# Design review: a nanobody against a Kazal-like domain

The target was a Kazal-like domain-containing protein from Metatheria.

Target sequence: MMKSAILAFLALATSTWAFSDDNQAKVSQVKGTKINCSKYSMVQDNGLLCPRFFDPLCGSDGNDYSNECMLCASNLEKKQNIRKLHDGKCVQCPKEEQPLCTLELRLHCASDGIAYSNKCTFCNAVVKSRNRLTLKNYGAC

Starting nanobody, numbered sequentially along its chain: EVQLVESGGGLVQAGESLRLSCAASGSLPGVFAMGWYRQPPGKQREGVAAILSNGNTFYAESVKGRFAISKANAKNTVYLQMNSLRPEDTAVYYCKVEKRRDDYWGQGTQVTVSS

The two are predicted to dock like this:
């Protein structure tokens, strides 16, 4: 197996959208963090062999991934550069503010540094921000 | 075709430690992940920790910092060190091995943590 071919493939998979020069920096107010996929380099049968251990995360494409390896496998298979927004499943917010929120306590730490009390209060803030506010993590900030 | 035997379970007090072992035998080439799952009383089985053949590890959020998974390749054995045990850690603990698309499970070992 040619080392140069494998390295070129891995380099393209790991660096395409992570390359920041001045021209790409203007376009890449890129949300989320790049995942180090090189630790999942078990490429057999046309893709990564991922454990079925459930440790979900939210991708920058808005999709849930069952674990980090699965996000890496999707990037490799589809030749994409999806980044990690946060641990845990993505939050689906309605388009409009809800007038009444439940009293359920499940903290949502947002990109403004505020821990909203639950999904409803977090999503109202997202709507008010015209979808600029994002989730950093579940739980306290 | 892979056989798994768990051991090390028992009754302990909250705050104490316990170490589980899972010995694998049979047709082992192709195994790429080993791990521990648990089934608390009246609840569904849930993942606890996993270790890949290259040494990378995964942990459930509820056990991070308290449990540590490791393996001894020469013995085909995976270990789960469980520290600072809590009553909610009470469960039957199962070893799991992933070989390509196949899952192999052990018989389970009971861990009971009294307050």

All structures were computed and all binding outcomes inferred from them, with nothing measured.

## Round 1: E98Q

According to the prediction, E98Q made the binder no better or worse at holding the target. This CDR3 position lost its salt bridge and packing with target R52 but kept its hydrogen bond to the R52 backbone and its contact with target P51.

Elsewhere, binder Y37 gained a hydrogen bond to that backbone and binder K64 a salt bridge to target D55, while binder N56 lost its bond to target K39. These shifts may have cancelled out. The starting design remained the running best.

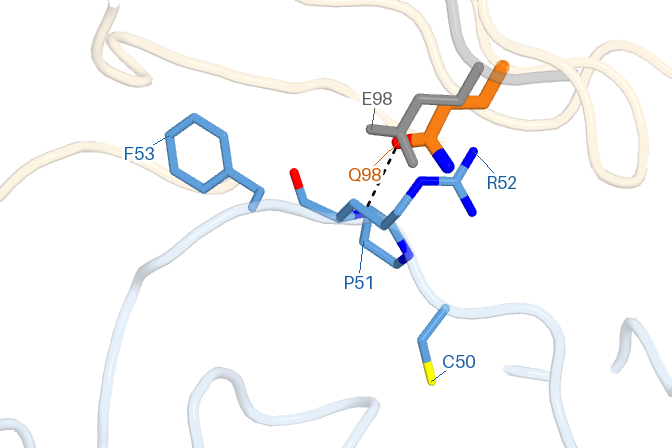
E98Q beside target C50, P51, R52 and F53, with the old side chain gray, the new one orange and target residues blue. In every panel, a dashed line is a polar contact in that particular model; the discussion ignores those that don't recur across predictions.

## Round 2: D103V

The predicted consequence of D103V was greatly weakened binding. The CDR3 aspartate had formed a salt bridge with target R52, and the variant could not be placed reliably on the target. Valine has no charge to offer an arginine, which probably explained the loss. The mutation was dropped.

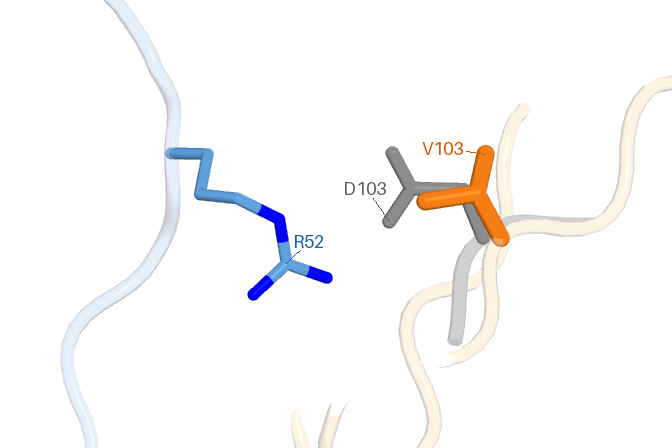
D103V laid onto the earlier design's pose, beside target R52.

## Round 3: Y59L

Against the running best, Y59L came out far worse in the prediction. The CDR2 tyrosine had only grazed target F53 and D55, yet the leucine variant had no dependable binding pose. Such faint contacts did not explain the loss, and tyrosine stayed.

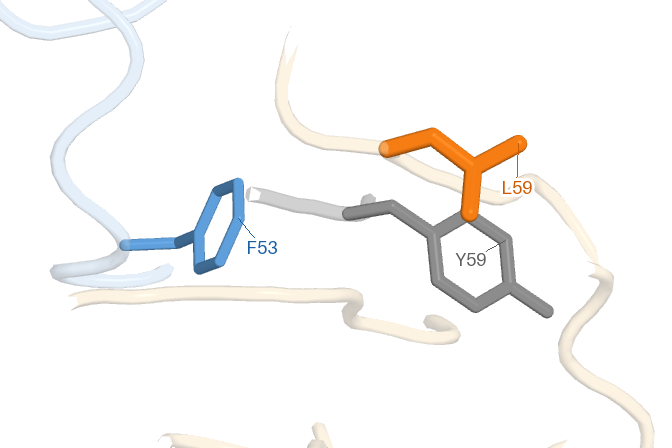
Y59L beside target F53.

## Round 4: Y59F

In the model, the Y59F variant seemed to bind less strongly than the running best. Phenylalanine kept the ring that had lain near target F53 and D55 and removed only the hydroxyl, but the binder's placement became uncertain. The contacts again offered no clear cause, and the mutation was discarded.

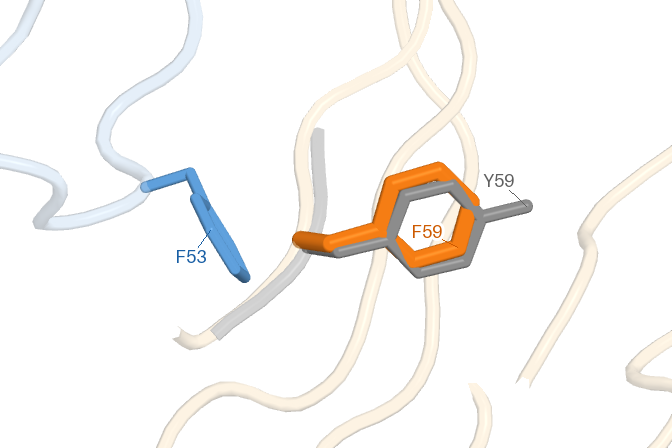
Y59F with target F53.

## Round 5: L52W

When L52W was applied, predicted binding fell steeply. The CDR2 leucine had nestled against target Y40 and P51, and no convincing complex emerged with tryptophan. The indole was probably too bulky for the space beside those rings, so leucine was retained.

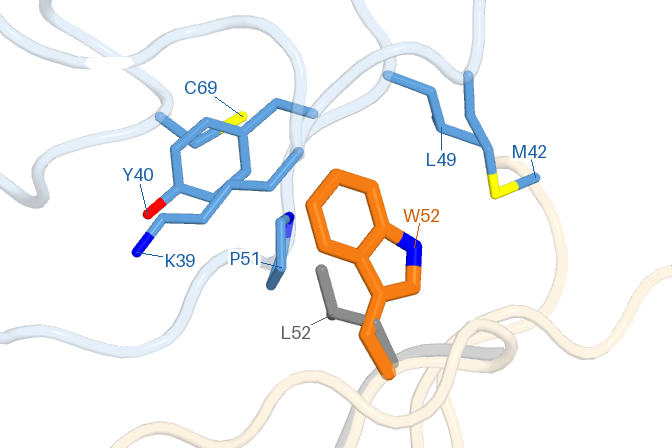
L52W among target K39, Y40, M42, L49, P51 and C69.

## Round 6: N56D

The prediction indicated that N56D made the binder worse at holding the target. In CDR2, asparagine had rested against target K39 and hydrogen-bonded to its backbone, whereas the variant's pose was unresolved. Despite the nearby lysine, a carboxylate may have been costly to strip of water here. The mutation was not kept.

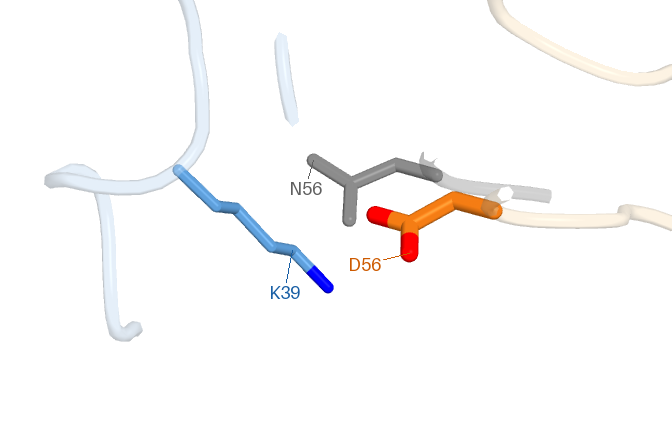
N56D beside target K39.

## Round 7: F32L

Weakened binding was the computed consequence of F32L. The CDR1 phenylalanine had covered target M42, L49, C50 and P51, and the variant lacked a trustworthy pose. Leucine is also hydrophobic, so this nonpolar patch may have preferred the ring's size and flat shape. Phenylalanine stayed.

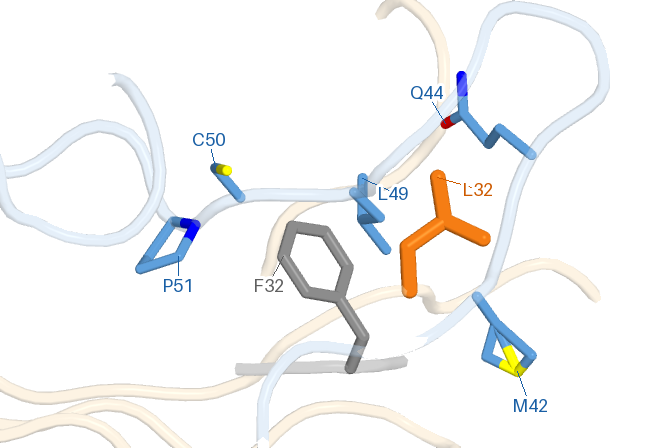
F32L near target M42, Q44, L49, C50 and P51.

## Round 8: N54S

Compared with the running best, N54S was predicted to bind better. The CDR2 asparagine had hydrogen-bonded to the backbone of target K39, while serine only brushed that residue. A smaller side chain may have suited the loop, but the contacts alone did not explain the gain. The N54S variant became the running best.

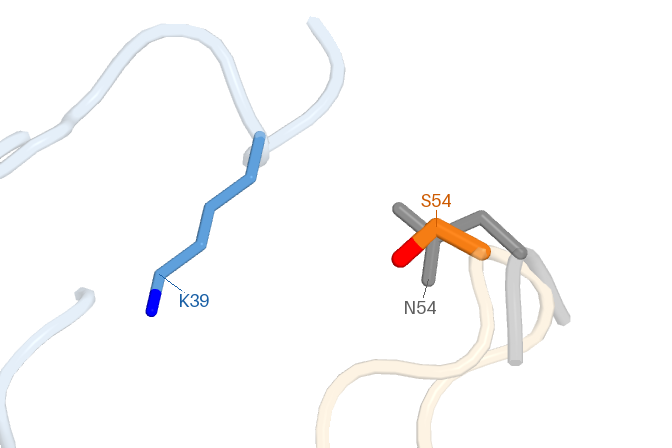
N54S beside target K39.

## Round 9: Y59N

The Y59N variant appeared, as modelled, to bind about as strongly as the running best. Asparagine skimmed target F53 and D55 much as tyrosine had, suggesting that the ring was dispensable in this design. The mutation was not carried forward.

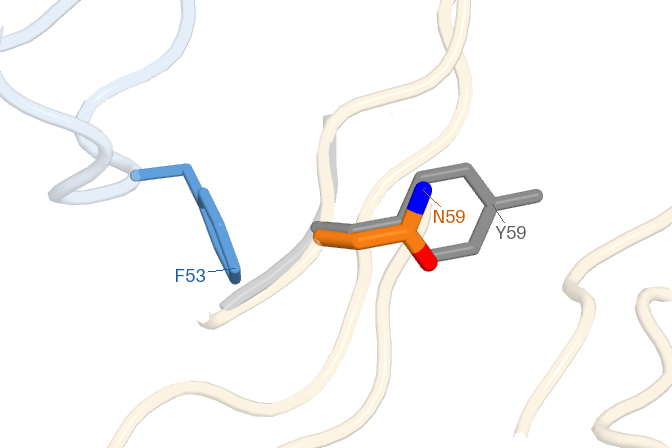
Y59N near target F53.

## Round 10: R100Q

With R100Q applied, expected binding dropped sharply. The CDR3 arginine had made only marginal contact with target R52, but the glutamine variant could not be positioned with confidence. That contact did not account for the loss, although arginine's charge or reach may have mattered. Arginine was retained.

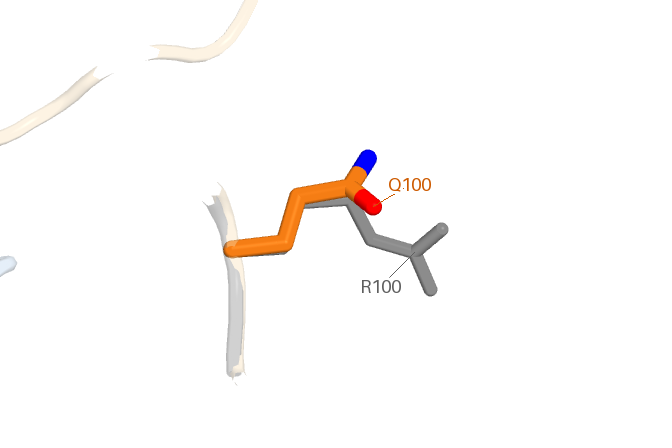
R100Q laid onto the earlier design's pose, with no target residue close enough to draw.

## Round 11: F32W

According to the prediction, F32W made the binder far worse at holding the target. In the running best, phenylalanine lay against target L49 and C50. Tryptophan kept those contacts and also reached target M42 and P51, while the backbone of binder R101 gained a hydrogen bond to target R52. The wider contact did not explain the decline, though the larger ring may have strained the fit. The mutation was dropped.

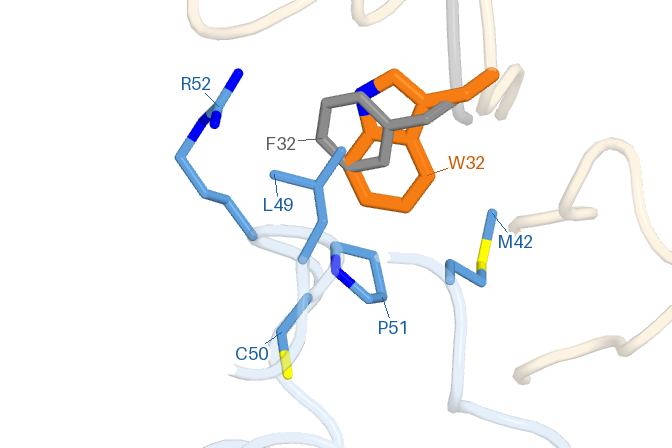
F32W among target M42, L49, C50, P51 and R52.

## Round 12: N56S

The modelled consequence of N56S was preserved binding. Serine kept the hydrogen bond to the backbone of target K39 but gave up asparagine's packing against that residue. A small, neutral side chain thus seemed tolerable at this CDR2 site, and the running best was unchanged.

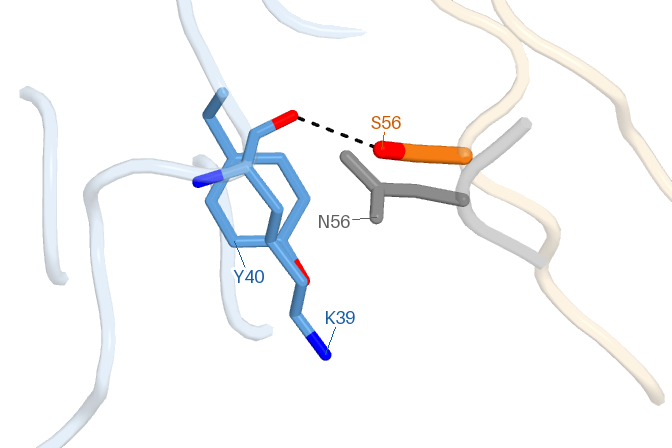
N56S beside target K39 and Y40.

## Round 13: F32T

Set against the running best, F32T gave worse predicted binding. Threonine held on to target L49 but lost target C50, probably covering too little of the nonpolar patch. The backbone of binder R100 gained a hydrogen bond to target R52, while binder E61 came near target D87, a potentially repulsive pairing. Phenylalanine was kept.

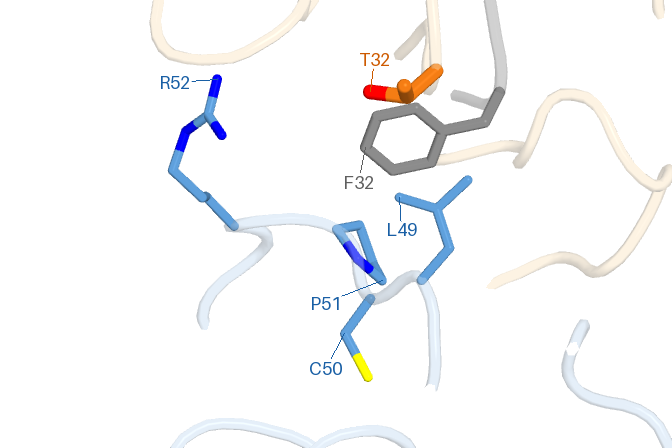
F32T near target L49, C50, P51 and R52.

## Round 14: D102E

The D102E variant seemed, in the prediction, to bind more strongly than the running best. Aspartate had scarcely reached target R52, whereas the glutamate residue hydrogen-bonded to it through its own backbone. The backbone of binder K99 did likewise, and binder R100 settled against target V43 and L49.

Since the charge was unchanged, the longer side chain probably helped by rearranging CDR3. D102E joined N54S in the running best.

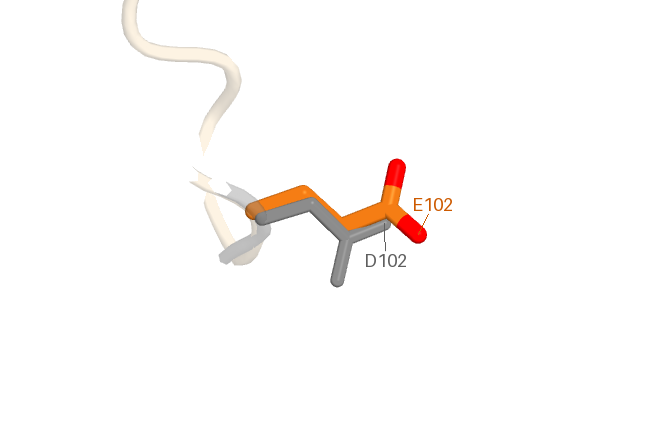
D102E, with no target residue near enough to be shown.

## Round 15: D103Q

Once D103Q was introduced, computed binding went far down. Aspartate had paired with target R52 in a salt bridge, and the variant yielded no reliable complex. Polar glutamine fared as poorly as nonpolar valine had, pointing to a need for the negative charge. Aspartate stayed.

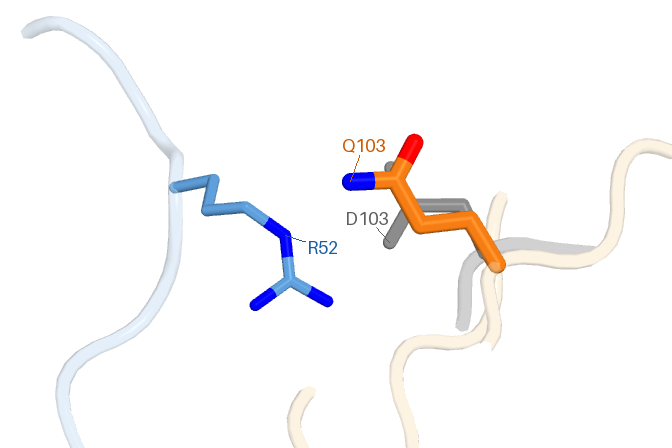
D103Q laid onto the earlier design's pose, beside target R52.

## Round 16: Y59L

By the prediction, Y59L left the binder about as good at holding the target as the running best. Leucine, like tyrosine, made only glancing contact with target F53 and D55. The same mutation had been very damaging before N54S and D102E, so its effect apparently depended on the rest of the binder. It was not adopted.

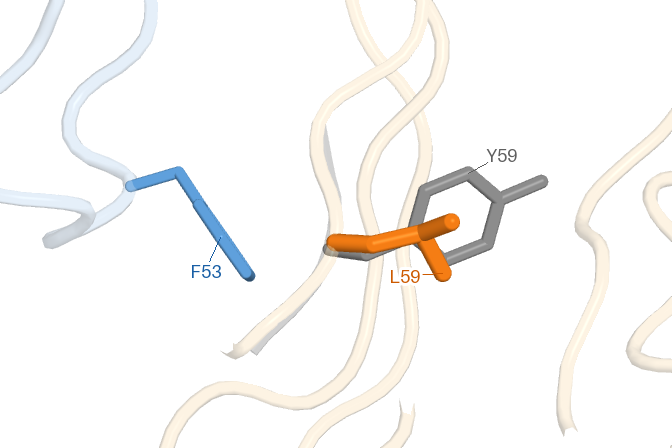
Y59L next to target F53.

## Round 17: N56V

The predicted consequence of N56V was strengthened binding. Valine gave up the hydrogen bond to the backbone of target K39 but still leaned against that residue. Its compact, nonpolar side chain may have suited the hydrocarbon stretch of the lysine. The mutation was carried forward.

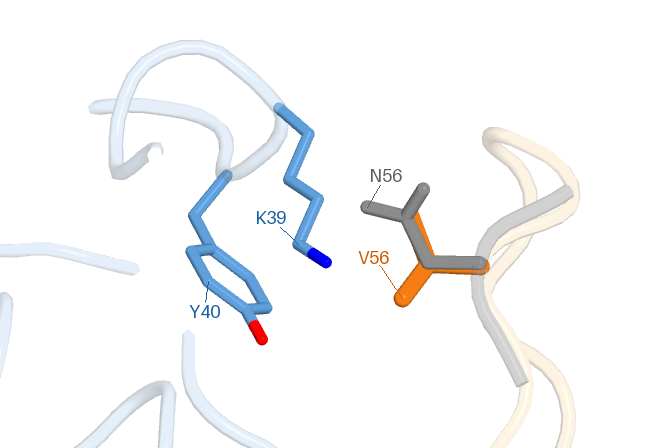
N56V beside target K39 and Y40.

## The final design

The best design overall was N54S+D102E+N56V. It was predicted to bind far better than the start, and its interface was modelled with confidence.

Final sequence: EVQLVESGGGLVQAGESLRLSCAASGSLPGVFAMGWYRQPPGKQREGVAAILSSGVTFYAESVKGRFAISKANAKNTVYLQMNSLRPEDTAVYYCKVEKRREDYWGQGTQVTVSS

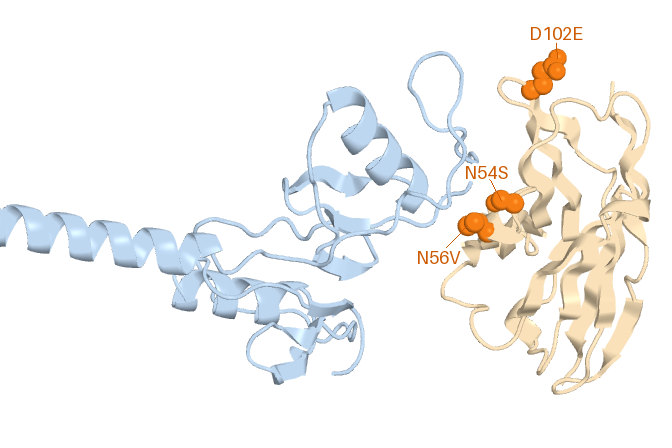
The whole final complex, with the target pale blue, the binder pale orange and the side chains of N54S+D102E+N56V as orange spheres.

## What this target wants from a binder

The predictions favored a CDR3 organized around target R52, within a site made mostly of loops. Binder D103 supplied a salt bridge that neither neutral replacement could make up for, whereas the charge on binder E98 appeared replaceable. The backbones of binder K99, R100 and E102 also hydrogen-bonded to that arginine. Glutamate was preferred to aspartate at 102, and arginine to glutamine at 100, where it ultimately lay against target V43 and L49 and formed a salt bridge with target D45.

The neighboring surface favored hydrophobic side chains of well-matched size: binder F32 on target L49, C50 and P51, and binder L52 on target Y40 and P51. Binder Y37, A50 and F58 all met target F53, with F58 also reaching target Y40, P51 and N67, but these positions were never varied. Near target K39, small neutral residues did best, namely serine at binder position 54 and valine at 56.

On the binder, the predictions argued against neutralizing D103 or R100, placing tryptophan at 32 or 52, shrinking F32, or putting aspartate at 56. Changing binder Y59 never improved predicted binding, and its cost varied with the design in which it was tried.